Student: The target is a Flavobacteriaceae protein annotated as a sensor of blue light using FAD, or possibly one domain of it.

Target sequence: MYTLTHESTATNTVKGAEMEELLEKARSNNQNDDITGYLIYYKDRFVQLLEGDKRKNEALYVKIKKDELHKNVTLFSEDEISKRTFPN

Starting minibinder: SAMIVIVIEDDGDDGRIRVTVIVLWDDDDDDDDDLIIELEIPPGGDDRIIDYTMRRRRRKAKSPEARRLARQVLSELPHLLGIFLLFLQ

The two are predicted to dock like this:
Amino acid sequence: MYTLTHESTATNTVKGAEMEELLEKARSNNQNDDITGYLIYYKDRFVQLLEGDKRKNEALYVKIKKDELHKNVTLFSEDEISKRTFPN
Amino acid sequence: SAMIVIVIEDDGDDGRIRVTVIVLWDDDDDDDDDLIIELEIPPGGDDRIIDYTMRRRRRKAKSPEARRLARQVLSELPHLLGIFLLFLQ
């Protein structure tokens, strides 16, 4: 099990339609790759923690860096973990 | 398994911090709805006193299952707030 935390800045303030788009993308990532975690949005900044298979988690991070909803994506940390942080 | 989206707003009328937690489920069933938990942390930073409401995204009704999940999410809240504090550096 692998965990990956990154930080970014929202391209536009997230509300209304931008919020619905964000949620749709988060659901799709969870459904497609069995990746769970947290996405925190505060004052136009994102912090995301992703938990899942290392290869799938790294592939998702590459996709996230290309996403136009945010910019200045910075890897904050990465670790191997024995269990998921949020409840299963 | 779930993705958790947390939206934090600190510009409320009375200085409360509003936290909206959206639980996105990973399954193929159509009858699973997203769970929305809205929290307010009172002024003065006493995070042991949290008011909250729950609703399902598609249907605004509370179920026993949603209440159990809300309590589980609330038990993880200190770790979630720890992530938030990293942004204040």

Tutor: Every structure and binding outcome here is computed, and none has been checked by experiment.

Student: What does D26N/D34E/R57E do to the binder?

Tutor: Predicted binding is about the same. Binder Asn26 keeps the backbone hydrogen bond to target Asn30, and binder Glu34 preserves the salt bridge to target Arg27. Like charges near the target's Asp34 and Arg27 disappear, but to no net benefit. The starting design remains the incumbent, our best so far.

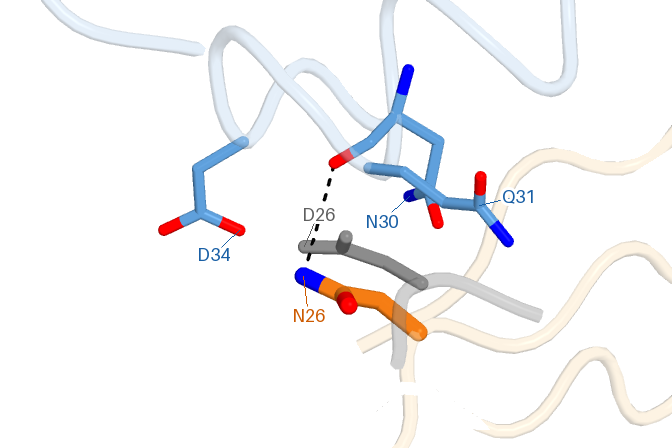
D26N beside target Asn30, Gln31 and Asp34, with the old side chain gray, the new one orange and target residues blue. Only one of the repeated predictions is pictured each time, with dashes for its possible hydrogen bonds; the text goes by what most predictions agree on, which may be fewer bonds.

Student: How about A2M/D47M/L80M?

Tutor: Computed binding goes up, making this the incumbent. In the binder's first strand, Ala2 only grazes the target, whereas Met2 forms a backbone hydrogen bond with target Gly37 and rests against Phe86. On the binder helix, Met80 retains target Tyr38 and also reaches Phe86, while binder Met47 makes no lasting contact. Nonpolar cover for that Phe86 ring may help, though no swap is tested alone.

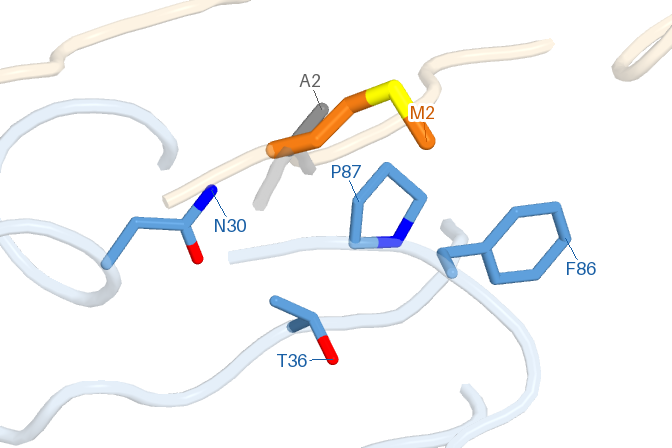
A2M with target Asn30, Thr36, Phe86 and Pro87.

Student: And V5D/I22D/F87L?

Tutor: It is a far poorer predicted binder, with no reliable placement on the target. In the incumbent, strand residues Val5 and Ile22 both lean on target Leu23, and binder Phe87 meets target Phe76. Charged aspartates probably suit neither that greasy leucine nor the binder's strands. The share of F87L is unclear.

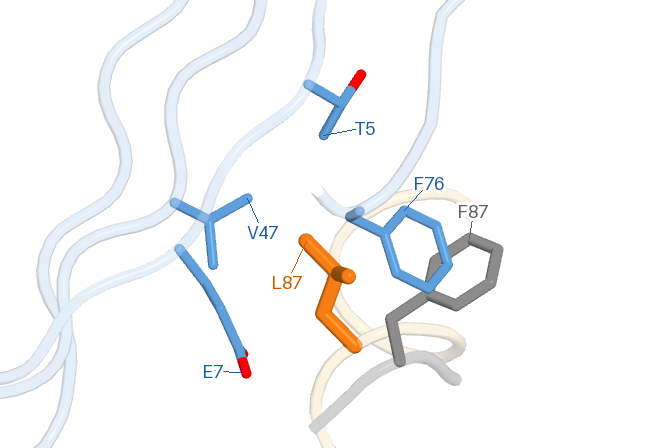
F87L with target Thr5, Glu7, Val47 and Phe76.

Student: What happens with D10E/R57Y/F87Y/L88M?

Tutor: Computed binding holds roughly level, so the incumbent stays. Binder Glu10 keeps aspartate's polar links to target Tyr42 and Lys43. Binder Tyr87 adds contact with target Thr5 and Val47 and a hydrogen bond to Ser77, while binder Met88 adds target Arg45. Losing binder Arg57's salt bridge to target Glu20 may offset these gains.

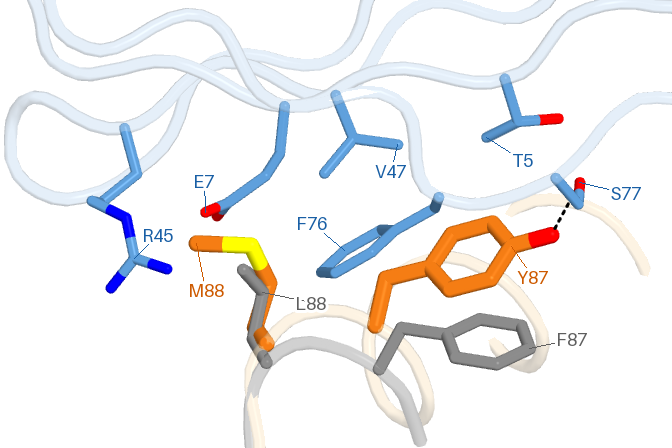
F87Y/L88M with target Thr5, Glu7, Arg45, Val47, Phe76 and Ser77.

Student: Where does M2L/V5E/D34Q land?

Tutor: Predicted binding is weaker. Binder Leu2 keeps methionine's contacts with target Gly37 and Phe86. The salt bridge to target Arg27 passes from binder position 34 to Glu5, but that puts a charge against target Leu23, which loses contact with binder Ile22 and Leu24. Disturbing this nonpolar patch is a plausible cost.

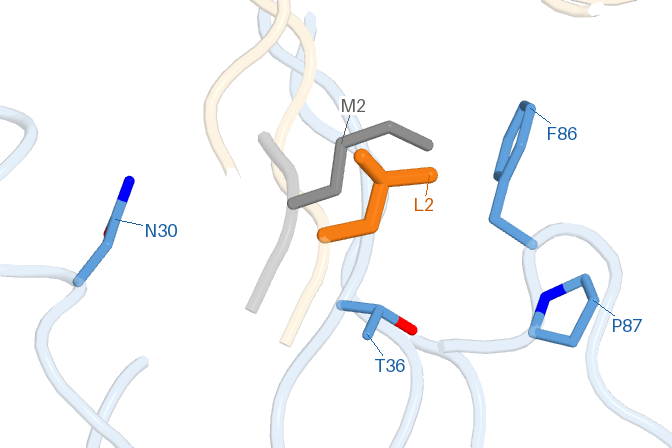
M2L with target Asn30, Thr36, Phe86 and Pro87.

Student: What about M3Q/W25Y/E76L?

Tutor: The predicted effect is neutral, and nothing is carried forward. Binder Gln3 trades methionine's contact with target Gly37 and Tyr38 for hydrogen bonds to Asn30 and the Ile35 backbone. Binder position 25 contributes little with either ring, and binder Leu76 keeps target Phe86 but loses Thr85. Gains and losses seem to cancel.

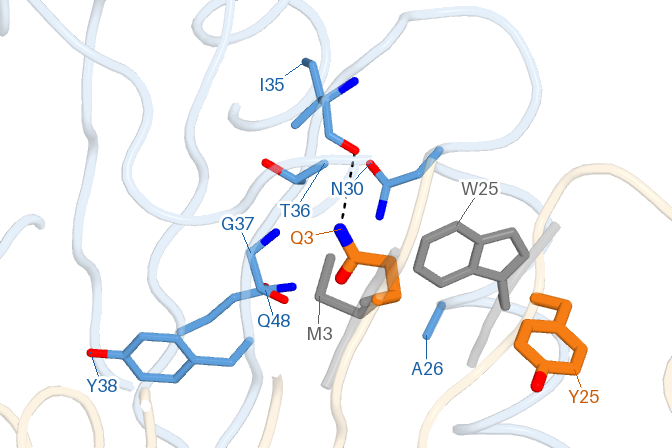
M3Q/W25Y with target Ala26, Asn30, Ile35, Thr36, Gly37, Tyr38 and Gln48.

Student: How does M2F/I8E/D10N/Q72R fare?

Tutor: It is computed to be unfavorable. The binder shifts, with Phe2 lodging among target residues including Ala26, Leu39 and Leu50, and Met3 taking over backbone pairing with target Gly37. Binder positions 8 and 10 lose their hold on the target's Ile40 to Lys43 stretch. That slipped strand probably outweighs binder Arg72's new hydrogen bond to the target Thr85 backbone.

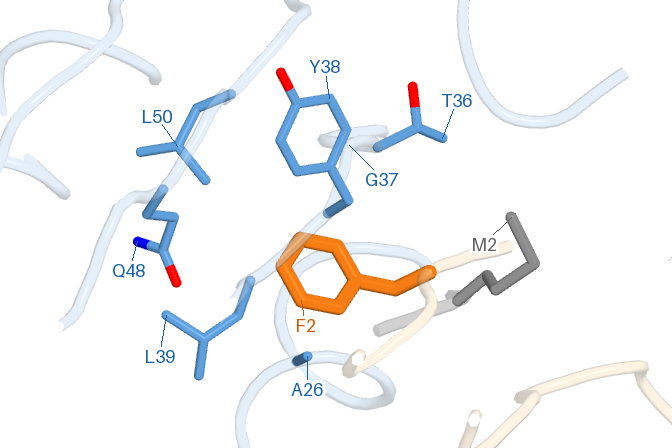
M2F with target Ala26, Thr36, Gly37, Tyr38, Leu39, Gln48 and Leu50, the old binder overlaid on the new pose.

Student: What comes of Q72L/I83F/F84G/F87I?

Tutor: This is a better predicted binder and becomes the incumbent. All these swaps lie on the binder helix. Leu72 settles against target Phe86 and Pro87, which glutamine hardly engages. Binder Phe83 spreads across target Thr5, Tyr38, Val47 and Phe76, while binder Ile87 meets target Glu7, Val47 and Phe76. Binder Gly84 gives up a ring's contact with target Ile40, Tyr42 and Val47. Redistributing the bulk may fit the helix better to the target's sheet.

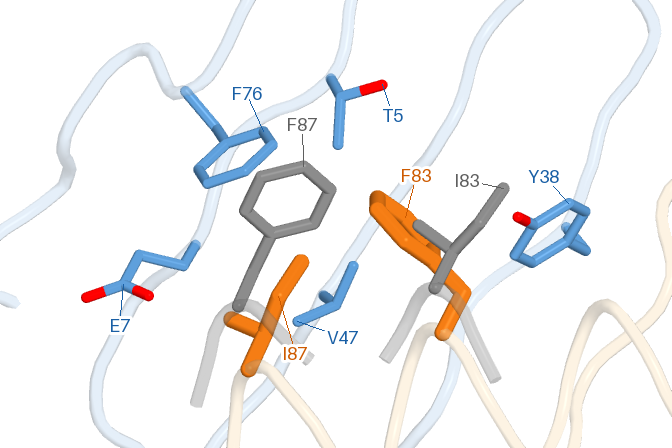
F87I/I83F with target Thr5, Glu7, Tyr38, Val47 and Phe76.

Student: And D34E/R57Q/F83L?

Tutor: Predicted binding hardly moves, so we keep the incumbent. Binder Glu34 still pairs with target Arg27, and Gln57 removes a nearby positive charge. Binder Leu83 only skims the sheet that phenylalanine covers. The contacts don't explain why that costs so little, but the ring appears not to be essential.

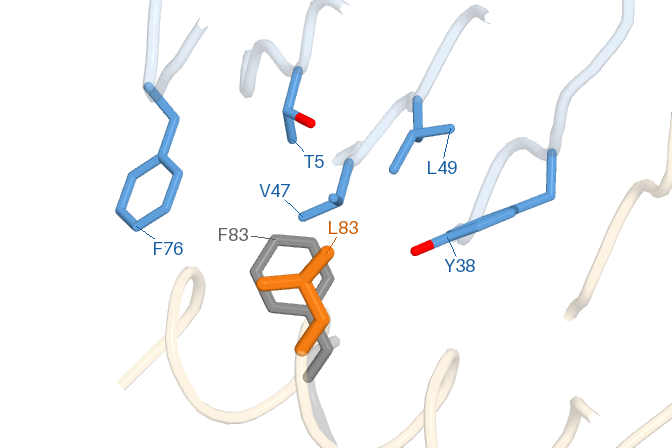
F83L with target Thr5, Tyr38, Val47, Leu49 and Phe76.

Student: What is the result of I4V/F83M/L88P?

Tutor: Computed binding goes down. Binder Val4 keeps isoleucine's contacts, but Met83 holds only target Phe76. Binder Pro88 abandons leucine's seat against target Tyr42, Arg45, Phe46 and Val47. Proline also lacks the backbone NH that a helix uses, so it is a likely contributor.

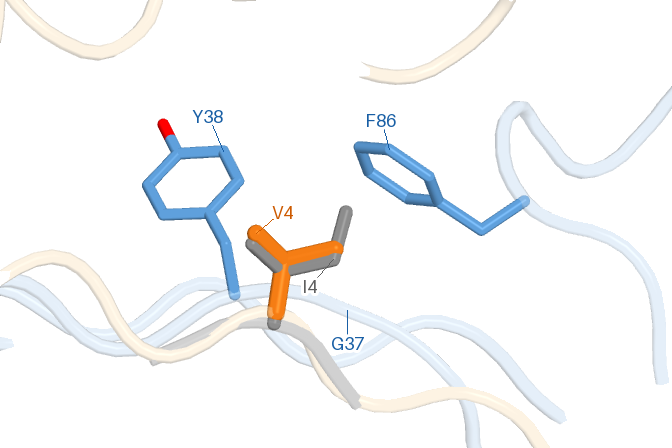
I4V with target Gly37, Tyr38 and Phe86.

Student: How about M2G/D10E/M80L?

Tutor: The combination is computed to be unfavorable. Binder Glu10 keeps its polar links, and Leu80 still meets target Tyr38 and Phe86. Binder Gly2 retains backbone pairing but has no side chain for target Phe86 and Pro87, and other binder contacts with that pair fade too. Uncovering them is the likeliest cost.

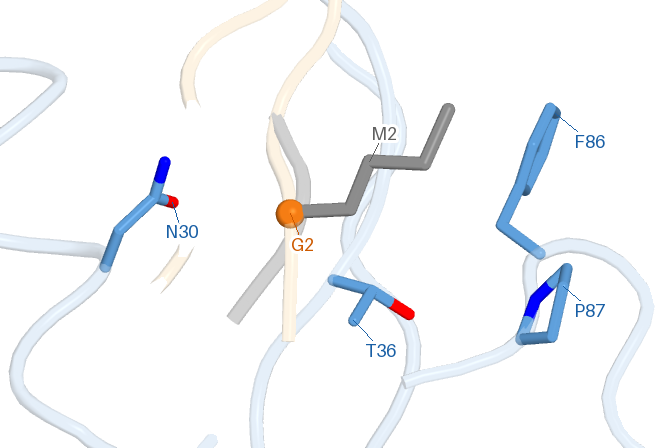
M2G with target Asn30, Thr36, Phe86 and Pro87.

Student: What does V7Y/I17L/E76Q do?

Tutor: Predicted binding is stronger, and this variant takes over as incumbent. Binder Val7 touches only target Met19, whereas Tyr7 also lies against Val14 and Tyr41 and hydrogen-bonds to the Val14 backbone. In the binder's second strand, Leu17 newly reaches target Tyr42, while binder Gln76 keeps glutamate's contacts. The wider coverage at positions 7 and 17 plausibly explains the gain.

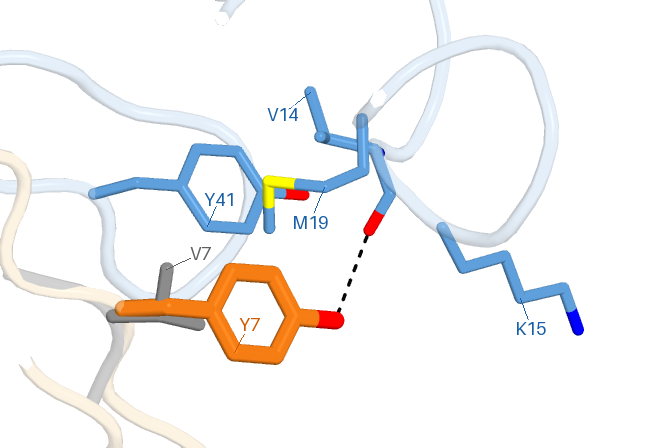
V7Y with target Val14, Lys15, Met19 and Tyr41.

Student: And I6V/D34A/L72Y/I87S?

Tutor: It is a poorer predicted binder. Binder Val6 preserves the strand contacts, and Tyr72 adds a hydrogen bond to the target Thr85 backbone. However, binder Ala34 cannot form the salt bridge to target Arg27, and small, polar Ser87 scarcely reaches target Val47 and Phe76. Either loss could be responsible.

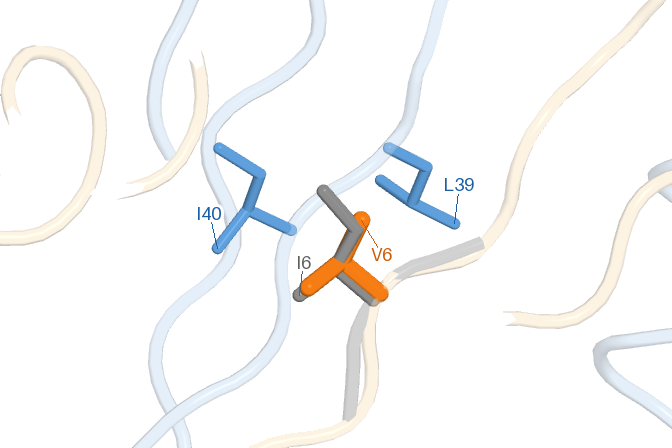
I6V with target Leu39 and Ile40.

Student: Where does Y7F/F83M/G84F/Q89E come out?

Tutor: Computed binding falls. Without the hydroxyl, binder Phe7 leaves target Val14 and meets Leu22 and Leu23 instead. Binder Phe84 regains target Ile40, Tyr42 and Val47, but Met83 largely lets go of the sheet, and Glu89 makes no stable contact. Binder Leu85 also loses target Tyr42, so the restored bulk may unsettle the helix.

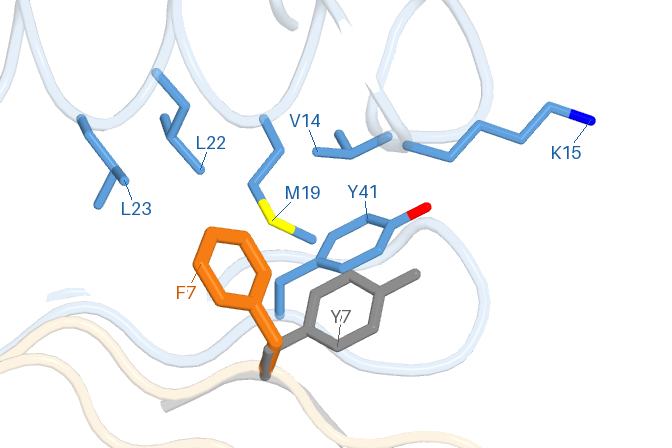
Y7F with target Val14, Lys15, Met19, Leu22, Leu23 and Tyr41.

Student: What about I4H/I22F/L69D/L88V?

Tutor: Predicted binding is much weaker. Binder His4 keeps the backbone pairing but loses target Phe86, and binder Asp69 leaves target Pro87. Binder Val88 retains only target Tyr42, dropping Ile40, Arg45 and Val47. Binder Phe22 adds target Met19, but that apparently cannot make up for losing nonpolar contact at both ends of the interface.

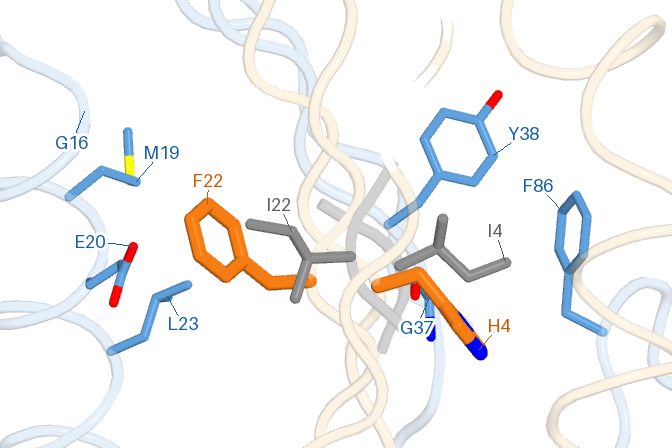
I4H/I22F with target Gly16, Met19, Glu20, Leu23, Gly37, Tyr38 and Phe86.

Student: How does I4V/Y7I/D34E/R57D compare?

Tutor: Computed binding is essentially unchanged, and the incumbent stands. Binder Val4 and Glu34 preserve their predecessors' contacts. Binder Ile7 keeps target Met19 and Tyr41 but loses Val14, so tyrosine's hydrogen bond seems dispensable here. Binder Asp57 sheds both an attraction to target Glu20 and a repulsion from Arg27, which gains a salt bridge from binder Asp32.

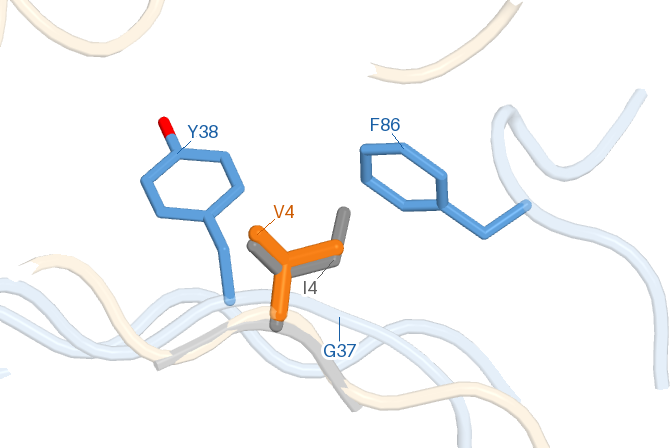
I4V with target Gly37, Tyr38 and Phe86.

Student: And M2E/D10N/L24D/F83Y?

Tutor: It is computed to be highly unfavorable, and no trustworthy complex emerges. In the incumbent, Met2 covers target Phe86 and Pro87, and Leu24 lies against target Ala26 and Arg27. Putting charges at both nonpolar positions is a plausible cause. The effects of changing binder Asp10, beside target Tyr42, and adding a hydroxyl to binder Phe83 cannot be separated out.

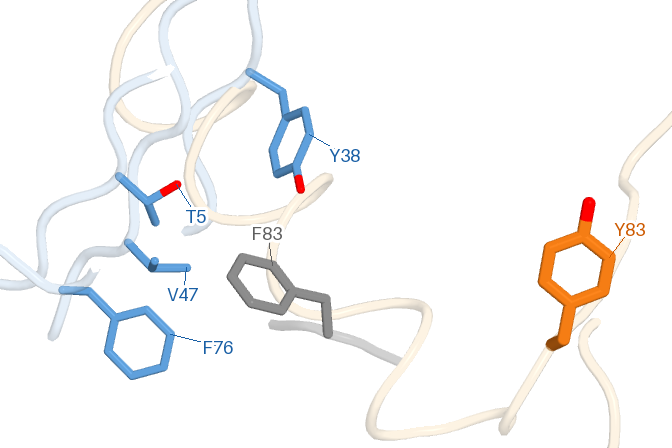
F83Y with target Thr5, Tyr38, Val47 and Phe76, the variant overlaid on the earlier design's pose.

Student: What happens with L24I/D32E/L72R/I87F?

Tutor: Predicted binding weakens. Binder Ile24 loses target Ala26, and binder Arg72 gives up leucine's close fit against target Phe86 and Pro87. Binder Phe87 keeps isoleucine's contacts, while position 32 has little contact either way. Thinner nonpolar coverage again seems the likely reason.

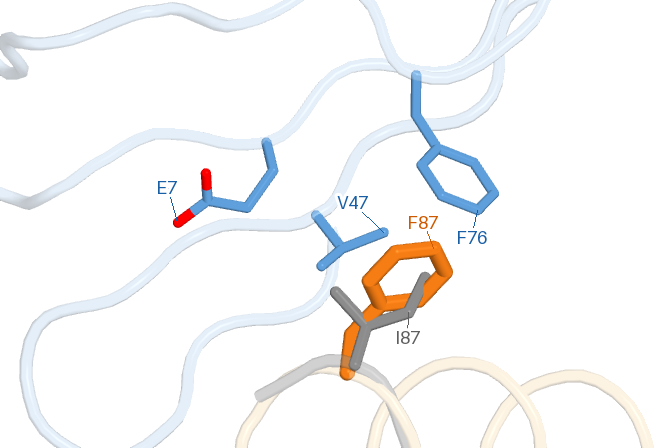
I87F with target Glu7, Val47 and Phe76.

Student: Which design is best overall?

Tutor: The incumbent carrying A2M/D47M/L80M, Q72L/I83F/F84G/F87I and V7Y/I17L/E76Q. It is a far better predicted binder than the start, with a confidently modelled interface.

Its sequence is: SMMIVIYIEDDGDDGRLRVTVIVLWDDDDDDDDDLIIELEIPPGGDMRIIDYTMRRRRRKAKSPEARRLARLVLSQLPHMLGFGLLILQ

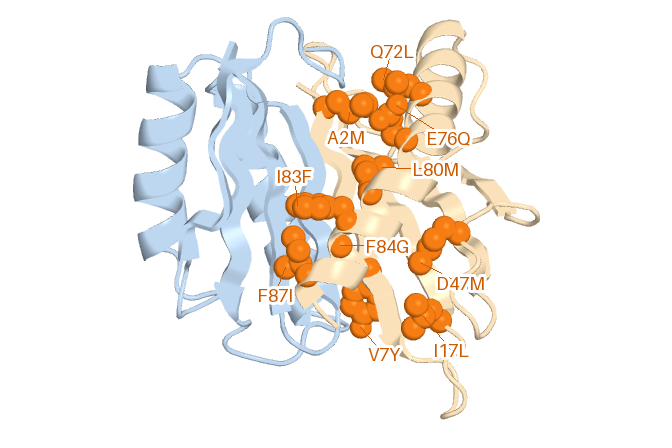
The whole final complex, with the target pale blue, the binder pale orange and side chains that differ from the start as orange spheres.

Student: So what does this target want from a binder?

Tutor: The predictions favor a strand whose positions 2, 4, 6 and 8 pair backbones with target Gly37, Leu39 and Tyr41, with isoleucine or valine at position 4. Around it they favor nonpolar side chains: binder Met2, Leu69 and Leu72 over target Phe86 and Pro87, and binder Val5, Ile22 and Leu24 against the target helix bearing Leu23 and Ala26. Binder position 7 suits tyrosine or isoleucine beside target Met19 and Tyr41.

On the binder helix, they favor Met80, Phe83, Ile87 and Leu88 across the target's sheet, with leucine tolerated at 83 and glycine at 84 in this arrangement. At the rim, acidic binder residues at 10 and 34 suit target Tyr42 and Arg27 respectively, while position 57 is permissive.

They disfavor variants that put charges on the nonpolar patches, slip the strand pairing, or shrink binder positions 2, 87 or 88 so far that contact is lost. Since the swaps always come in groups, each single-position preference remains an inference.